The target is the bacterial toxin YoeB.

Target sequence: MKLIFSEQSWSDYLYWQQIDKKIIKRINELIKDIKRTPFSGIGKPEPLKHNLAGFWSRRITDEHRLIYRITDSAIEIASCRYHY

Starting nanobody, numbered sequentially along the chain: EVQLVESGGGLVQPGGSLRLSCAASGFTFSSFHMYWVRQAPGKGLEWVATILSSSGRTYYVDSVKGRFTISRDNAKKSLYLQMNSLRAEDTAVYYCARPYTPSDPSYSDDDTGLYRGQGTLVTVSS

In silico complex, binder last:
């Protein structure tokens, strides 16, 4: 299964690489766990509603979320900064 | 009108089996990932299993792996959950579900992000 970053999520990922090693490490742990079990696991995975219906969320911190979607061929990372 | 109608629940002894069915209508069933979720008495909603729309790849919560099998029949617009080796902790209302779409009614919002049916009760008890 492919791992795909959007322009937004790649920008977020690069931001964290420069700013906070602990946050990037947490994001990497979450992505590893999504690959293992996309709909359960660490970070309190939950489905999102409204304009993000079809996406799931895992907690990076109280302030930041990893937003992702599972397709038939990929794990699509939509964002990994801010709370949505 | 979008409908998901679950059936096949009932009372069963520990170690027993049940097969749940879900009849879907009012949307293009084959285009959606489908879920089974459950709610035990006094508990929140728990994700149980997913089957992807095209690949048919399946995922299960760890507590049911090896015991439950999700399947779908796109021609019959039906989703299934075969539940074997049932345990008391599997007691719950089981819901067939899919992701909300922008066209779904917002008044059915229960903060889950899922469009789901009315559910079918499974009770595992001696």
């Amino acid at each position: 299964m492919k791992l795909i970053f959007s322009e937004q999520s790649w920008s977020d990922y690069l931001y964290w690489q420069q700013i906070d090693k602990k946050i990037i490490k947490r994001i990497n742990e979450l992505i590893k766990d999504i690959k293992r079990t996309p709909f359960s696991g660490i970070g309190k995975p939950e489905p999102l509603k409204h304009n993000l219906a079809g996406f799931w969320s895992r907690r990076i911190t109280d302030e930041h979320r990893l937003i992702y979607r599972i397709t038939d061929s990929a794990i699509e990372i939509a964002s990994c900064r801010y709370h949505y | 009108e979008v409908q998901l109608v679950e059936s096949g629940g009932g009372l069963v002894q520990p170690g027993g089996s049940l097969r749940l069915s879900c009849a879907a209508s009012g949307f293009t069933f084959s285009s959606f990932h489908m879920y089974w979720v459950r709610q035990a008495p006094g508990k929140g909603l728990e994700w149980v299993a997913t089957i992807l729309s095209s690949s048919g790849r399946t995922y299960y919560v760890d507590s049911v792996k090896g015991r439950f099998t999700i399947s779908r029949d796109n021609a019959k617009k039906s989703l299934y959950l075969q539940m074997n080796s049932l345990r008391a902790e599997d007691t719950a209302v089981y819901y067939c579900a899919r992701p909300y779409t922008p066209s779904d009614p917002s008044y059915s919002d229960d903060d889950t992000g899922l469009y789901r049916g009315q559910g079918t009760l499974v009770t595992v008890s001696s």

All structures and binding outcomes here were computed rather than measured.

## Candidate 1: T112I

Thr112, in the nanobody's CDR3 loop, only grazed YoeB's Pro47. Replacing it with isoleucine left predicted binding about the same, so the starting sequence remained the working design. Ile112 merely brushed the target's Lys49, apparently adding little useful contact. Elsewhere, framework Asp62 lost its salt bridge to YoeB's Arg36.

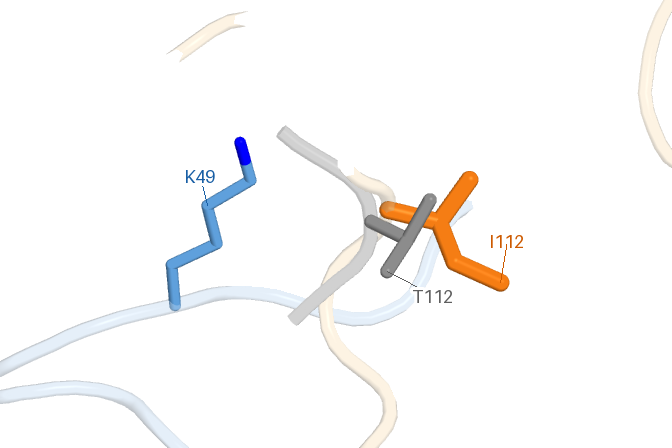
T112I near Lys49, with the old side chain in gray, the new one in orange and the target in blue. Here and below, any dashes link polar atoms that lie close in one sampled model; the discussion ignores those that don't recur across predictions.

## Candidate 2: T112Y

The same threonine, at the edge of YoeB's Pro47, next became tyrosine. This candidate was a better predicted binder and became the working design. Tyr112 rested against that proline. Aromatic rings pair well with proline rings, which may explain why tyrosine did what isoleucine had not.

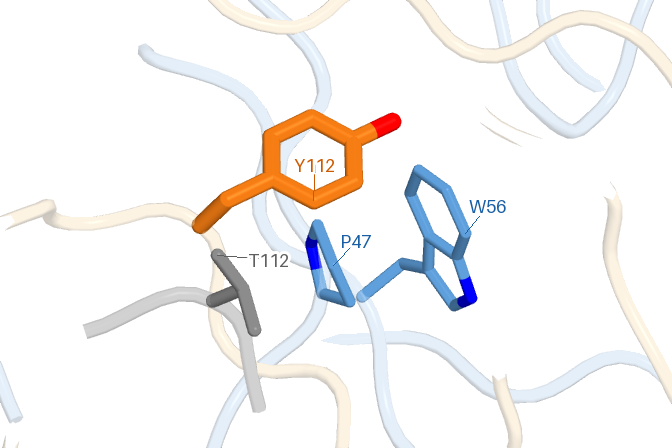
T112Y with the target's Pro47 and Trp56.

## Candidate 3: S54K and S106D

In CDR2, Ser54 hydrogen-bonded through its backbone to YoeB's Asp72, while Ser106 in CDR3 had no consistent partner. With lysine at 54 and aspartate at 106, the nanobody was predicted to bind much more tightly, and both changes joined Tyr112 in the working design.

Lys54 kept the backbone bond and also lay against the target's Asp72, without forming a salt bridge. Asp106 made both close contact and a salt bridge with YoeB's Lys49, which also gained a hydrogen bond from the binder's Ser108 and a salt bridge from its Asp110. Surrounding a positive charge with acidic and polar groups is a plausible source of the gain, though neither change was tried alone.

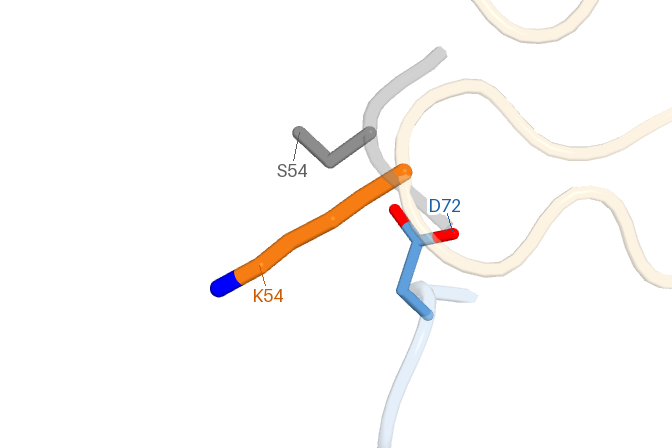
S54K beside the target's Asp72.

## Candidate 4: L114Y

Leu114 in CDR3, which sat against YoeB's Pro47, was changed to tyrosine. The result was a much poorer predicted binder and was dropped. Tyr114 still met the proline, but the binder's Asp106 left the target's Lys49, and framework Trp47 lost contact with the target's Trp56. New hydrogen bonds to YoeB's His50 and Asp72 did not compensate. The larger ring may have displaced its neighbors.

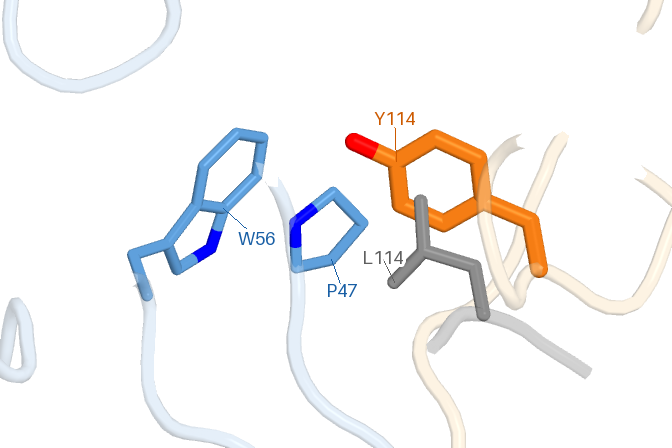
L114Y with the target's Pro47 and Trp56.

## Candidate 5: S53R and D111E

Ser53 in CDR2 hydrogen-bonded to YoeB's Asp72, and Asp111 in CDR3 lightly touched the target's Pro47 and Lys49. Changing them to arginine and glutamate was expected to hurt considerably, so neither was kept.

Arg53 formed a salt bridge with the target's Asp72, Glu111 bonded through its backbone to the target's Lys49, and the binder's Tyr35 gained a hydrogen bond to YoeB's Trp56. However, Tyr35 came off the target's Phe39, and CDR3's Tyr100 and Asp106 stopped resting against the lysine. The lost packing may have outweighed the new polar bonds.

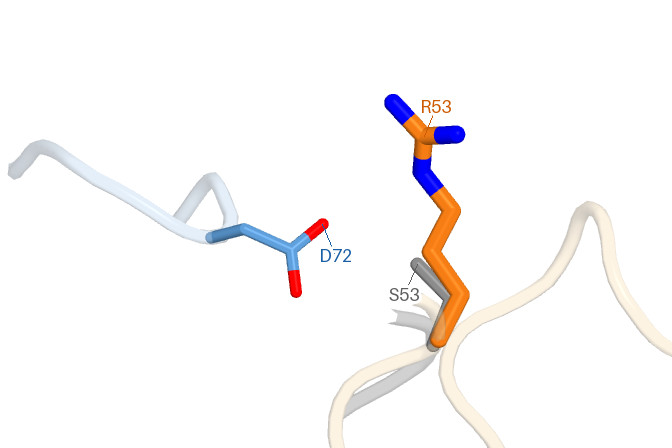
S53R beside the target's Asp72.

## Candidate 6: H33F

His33 in CDR1 hydrogen-bonded to the backbone of YoeB's Ile70. With phenylalanine there, the nanobody was predicted to bind far more weakly, and histidine stayed. Phe33 lay against the target's Ile70 and Thr71, but its ring could not supply that bond, probably leaving a polar backbone group covered and without a partner.

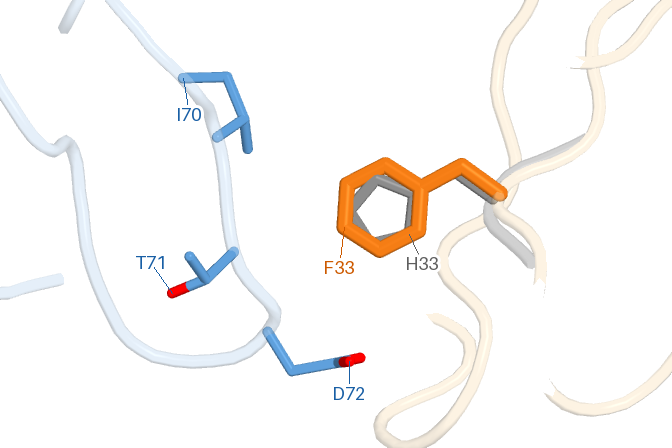
H33F with the target's Ile70, Thr71 and Asp72.

## Candidate 7: D111W

The binder's Asp111, only glancingly in contact with YoeB's Pro47 and Lys49, became tryptophan. This much poorer predicted binder was set aside. Trp111 settled against the proline, but CDR3's Ser108 and Asp110 lost hydrogen bonds to the lysine, and framework Trp47 parted from the target's Trp56. Position 111 may help shape the loop despite making little contact itself.

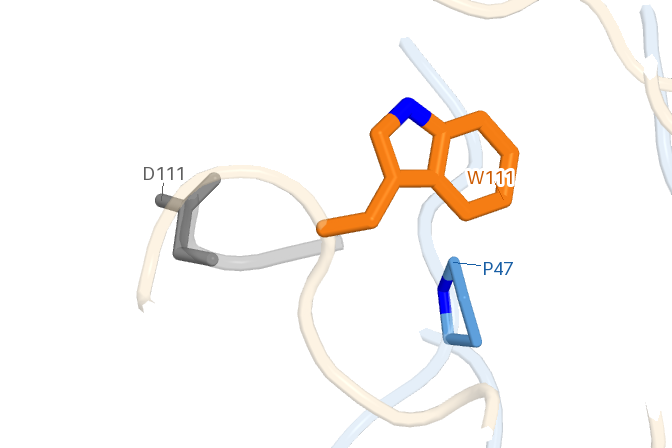
D111W near the target's Pro47, with the old binder overlaid on the new pose.

## Candidate 8: S55G and S108F

Ser55 in CDR2 lay against YoeB's Asp72 and hydrogen-bonded to it through both backbone and side chain. Ser108 in CDR3 bonded to the target's Lys49. Glycine at 55 and phenylalanine at 108 were together expected to hurt badly and were discarded.

Gly55 had no lasting contact. The backbone of Phe108 and the neighboring Tyr107 engaged YoeB's His50, while the binder's Tyr100 and Asp106 lost their hold on the target's Lys49. Framework Lys65 also came near the like-charged Arg36 of YoeB. Either change could have been responsible.

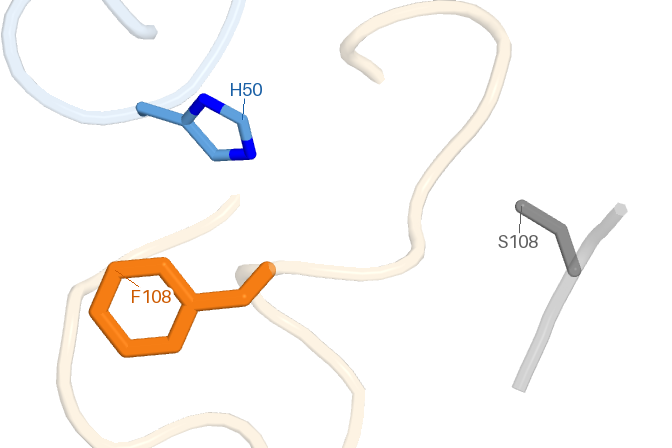
S108F near the target's His50, with the old binder overlaid on the new pose.

## Candidate 9: D106E and D110F

CDR3's Asp106 and Asp110 both formed salt bridges with YoeB's Lys49. Turning them into glutamate and phenylalanine gave a far poorer predicted binder, so both aspartates stayed.

The nanobody shifted on the target. Glu106 only skimmed YoeB's His50, and Phe110 found no stable partner. Hydrogen bonds from the binder's Ser108 to the lysine and from its Gly113 to the target's Pro47 also vanished. Keeping a negative charge at 106 was evidently not enough to preserve the network in this pairing.

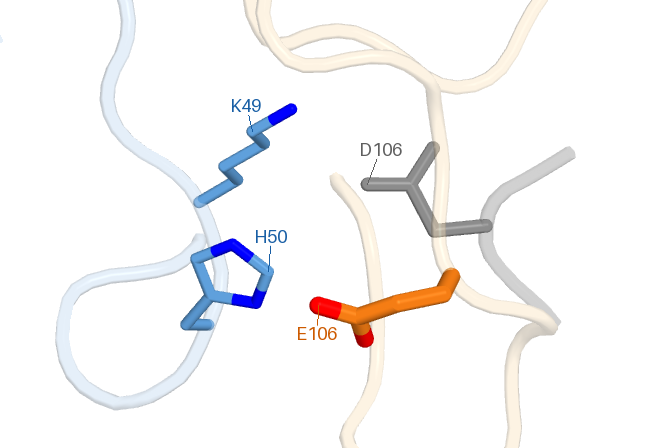
D106E with the target's Lys49 and His50.

## Candidate 10: S55T and Y112T

Threonine replaced both the binder's Ser55, which held YoeB's Asp72, and its Tyr112, which covered YoeB's Pro47. The candidate was predicted to bind much more weakly and was not kept.

Thr55 preserved the serine's contacts, whereas Thr112 hardly reached the target. CDR3's Asp106, Ser108 and Asp110 all loosened their grip on YoeB's Lys49. That pattern suggests the loss of tyrosine mattered, though a cost from Thr55 cannot be excluded.

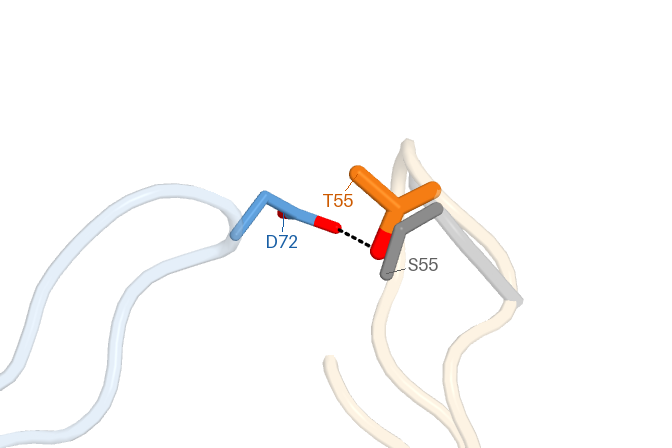
S55T beside the target's Asp72.

## Candidate 11: S55D and L114V

The binder's Ser55, bonded to YoeB's Asp72, became aspartate, and its Leu114, against YoeB's Pro47, became valine. The pair was expected to hurt severely and was dropped. No reliable binding arrangement emerged, so contacts cannot explain the result. Repulsion between aspartates and valine's shorter reach are both possibilities.

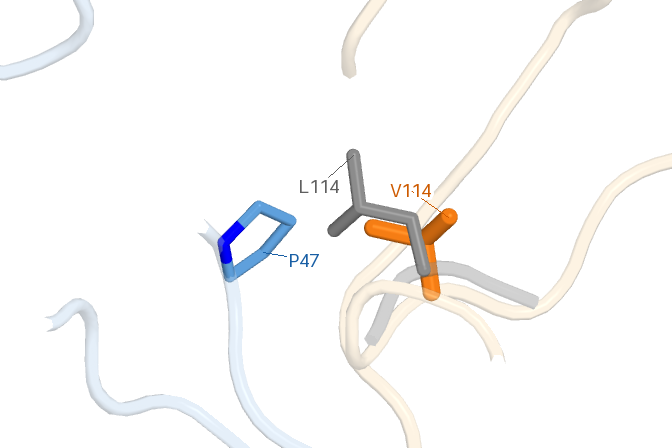
L114V near the target's Pro47, with the variant overlaid on the earlier design's pose.

## Candidate 12: Y59R

Tyr59 in CDR2 rested on YoeB's Pro38 and Phe39. Arginine in its place made a much poorer predicted binder, and tyrosine was retained. The complex was too uncertain to assign new contacts, but a flexible, charged side chain is probably a poor substitute for a ring on this nonpolar patch.

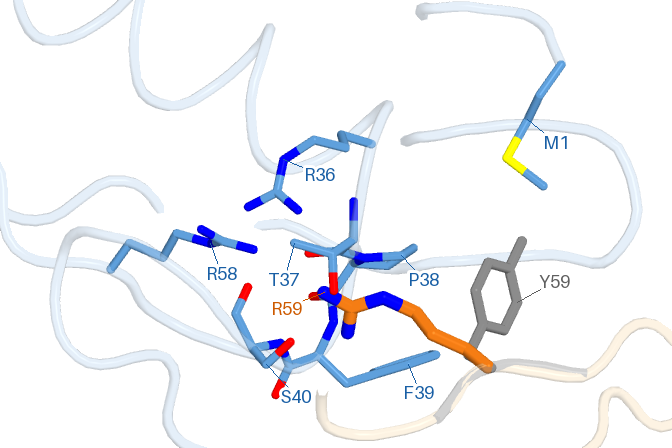
Y59R near the target's Arg36, Pro38 and Phe39, with the variant overlaid on the earlier design's pose.

## Candidate 13: L52N and G56H

In CDR2, Leu52 leaned on YoeB's Ile70 and Asp72, and Gly56 just brushed the latter. With asparagine at 52 and histidine at 56, the nanobody was predicted to bind far more weakly, and neither change survived. It could not be placed on the target with confidence. Losing a nonpolar contact or crowding the loop at its glycine might each have contributed.

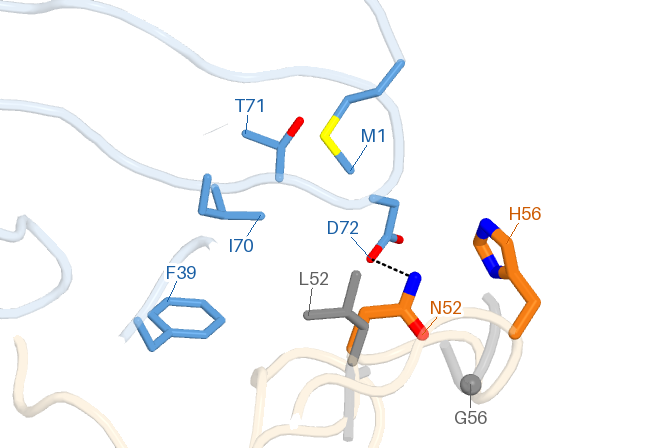
L52N and G56H near the target's Phe39, Ile70 and Asp72.

## Candidate 14: Y112F and L114W

CDR3's Tyr112 and Leu114 both lay against YoeB's Pro47. Swapping them for phenylalanine and tryptophan was expected to hurt greatly, leaving the working design unchanged.

Phe112 scarcely touched the proline. Trp114 reached both it and the target's Trp56, which lost contact with framework Trp47. Ties from the binder's Asp106 and Ser108 to YoeB's Lys49 also suffered. The resemblance to L114Y suggests crowding at 114, although removing the hydroxyl at 112 may have mattered too.

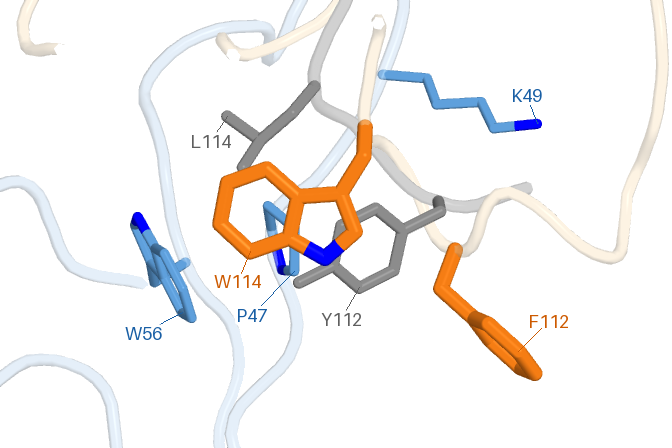
L114W and Y112F with the target's Pro47, Lys49 and Trp56.

## Candidate 15: L52F

The binder's Leu52, against YoeB's Ile70 and Asp72, became phenylalanine. This was a poorer predicted binder, so leucine stayed. Phe52 additionally reached the target's Phe39 and Thr71, and new hydrogen bonds appeared elsewhere. Yet the binder's His33 and Ser53 lost their bonds to YoeB's Ile70 and Asp72, respectively, suggesting that the ring gained contact at its neighbors' expense.

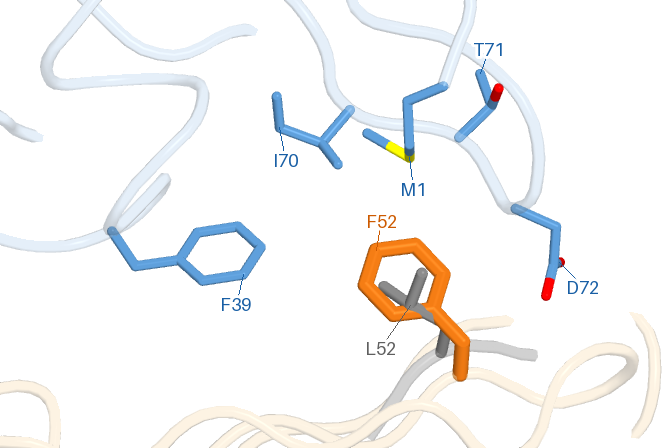
L52F near the target's Phe39, Ile70, Thr71 and Asp72.

## Candidate 16: Y112W

Tryptophan replaced the binder's Tyr112, which sat on YoeB's Pro47. The candidate was predicted to bind more weakly and was not adopted. Trp112 still lay against the proline, so the contacts do not explain the decline.

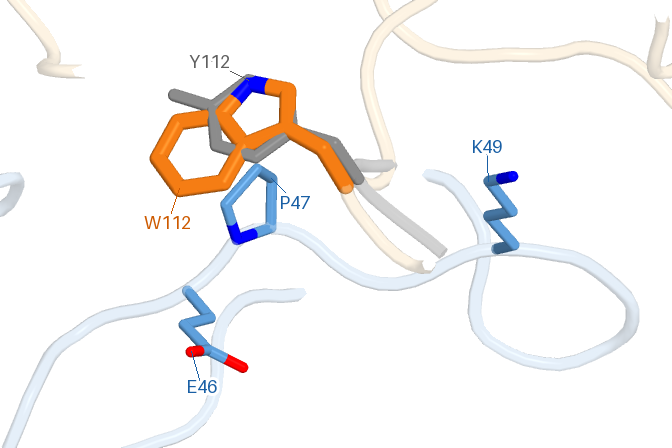
Y112W with the target's Glu46, Pro47 and Lys49.

## What YoeB wants from a binder

The best design was candidate 3, carrying S54K, S106D and T112Y. It was a far better predicted binder than the starting nanobody, with a confidently modelled interface.

Final sequence: EVQLVESGGGLVQPGGSLRLSCAASGFTFSSFHMYWVRQAPGKGLEWVATILSKSGRTYYVDSVKGRFTISRDNAKKSLYLQMNSLRAEDTAVYYCARPYTPSDPDYSDDDYGLYRGQGTLVTVSS

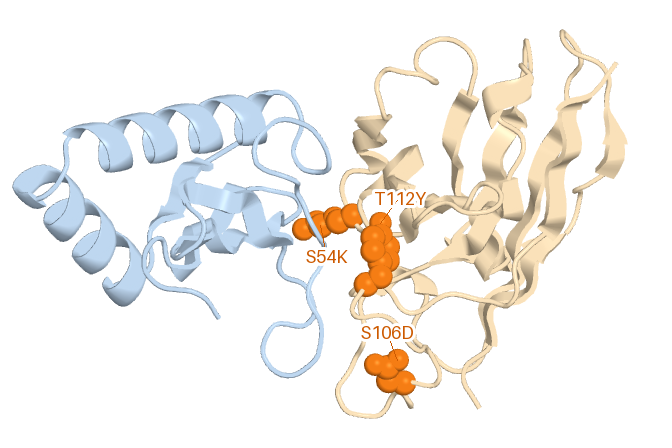
The final complex, with YoeB in pale blue, the nanobody in pale orange and the changed side chains as orange spheres.

The predictions favor an acidic, polar cradle for YoeB's Lys49, built from the binder's Asp106, Ser108 and Asp110, with Tyr100 alongside. At the target's Pro47, they favor tyrosine at binder position 112, a backbone hydrogen bond from Gly113 and leucine at 114. Aspartate at 111 is worth keeping despite its slight contact.

Around YoeB's Ile70 and Asp72, the preferred binder has hydrogen-bonding His33, medium-sized nonpolar Leu52, and small polar serines at 53 and 55 flanking Lys54. The target's nonpolar Pro38, Phe39 and Trp56 are covered by the binder's aromatic Tyr35, Trp47 and Tyr59, helped by Thr50.

The predictions disfavor extra bulk at binder positions 52, 111 and 114, arginine at 59, and a ring at 33 that cannot hydrogen-bond. Above all, they favor keeping the networks around YoeB's Lys49 and Asp72 intact, because candidates that added contacts while disturbing them were repeatedly poorer predicted binders.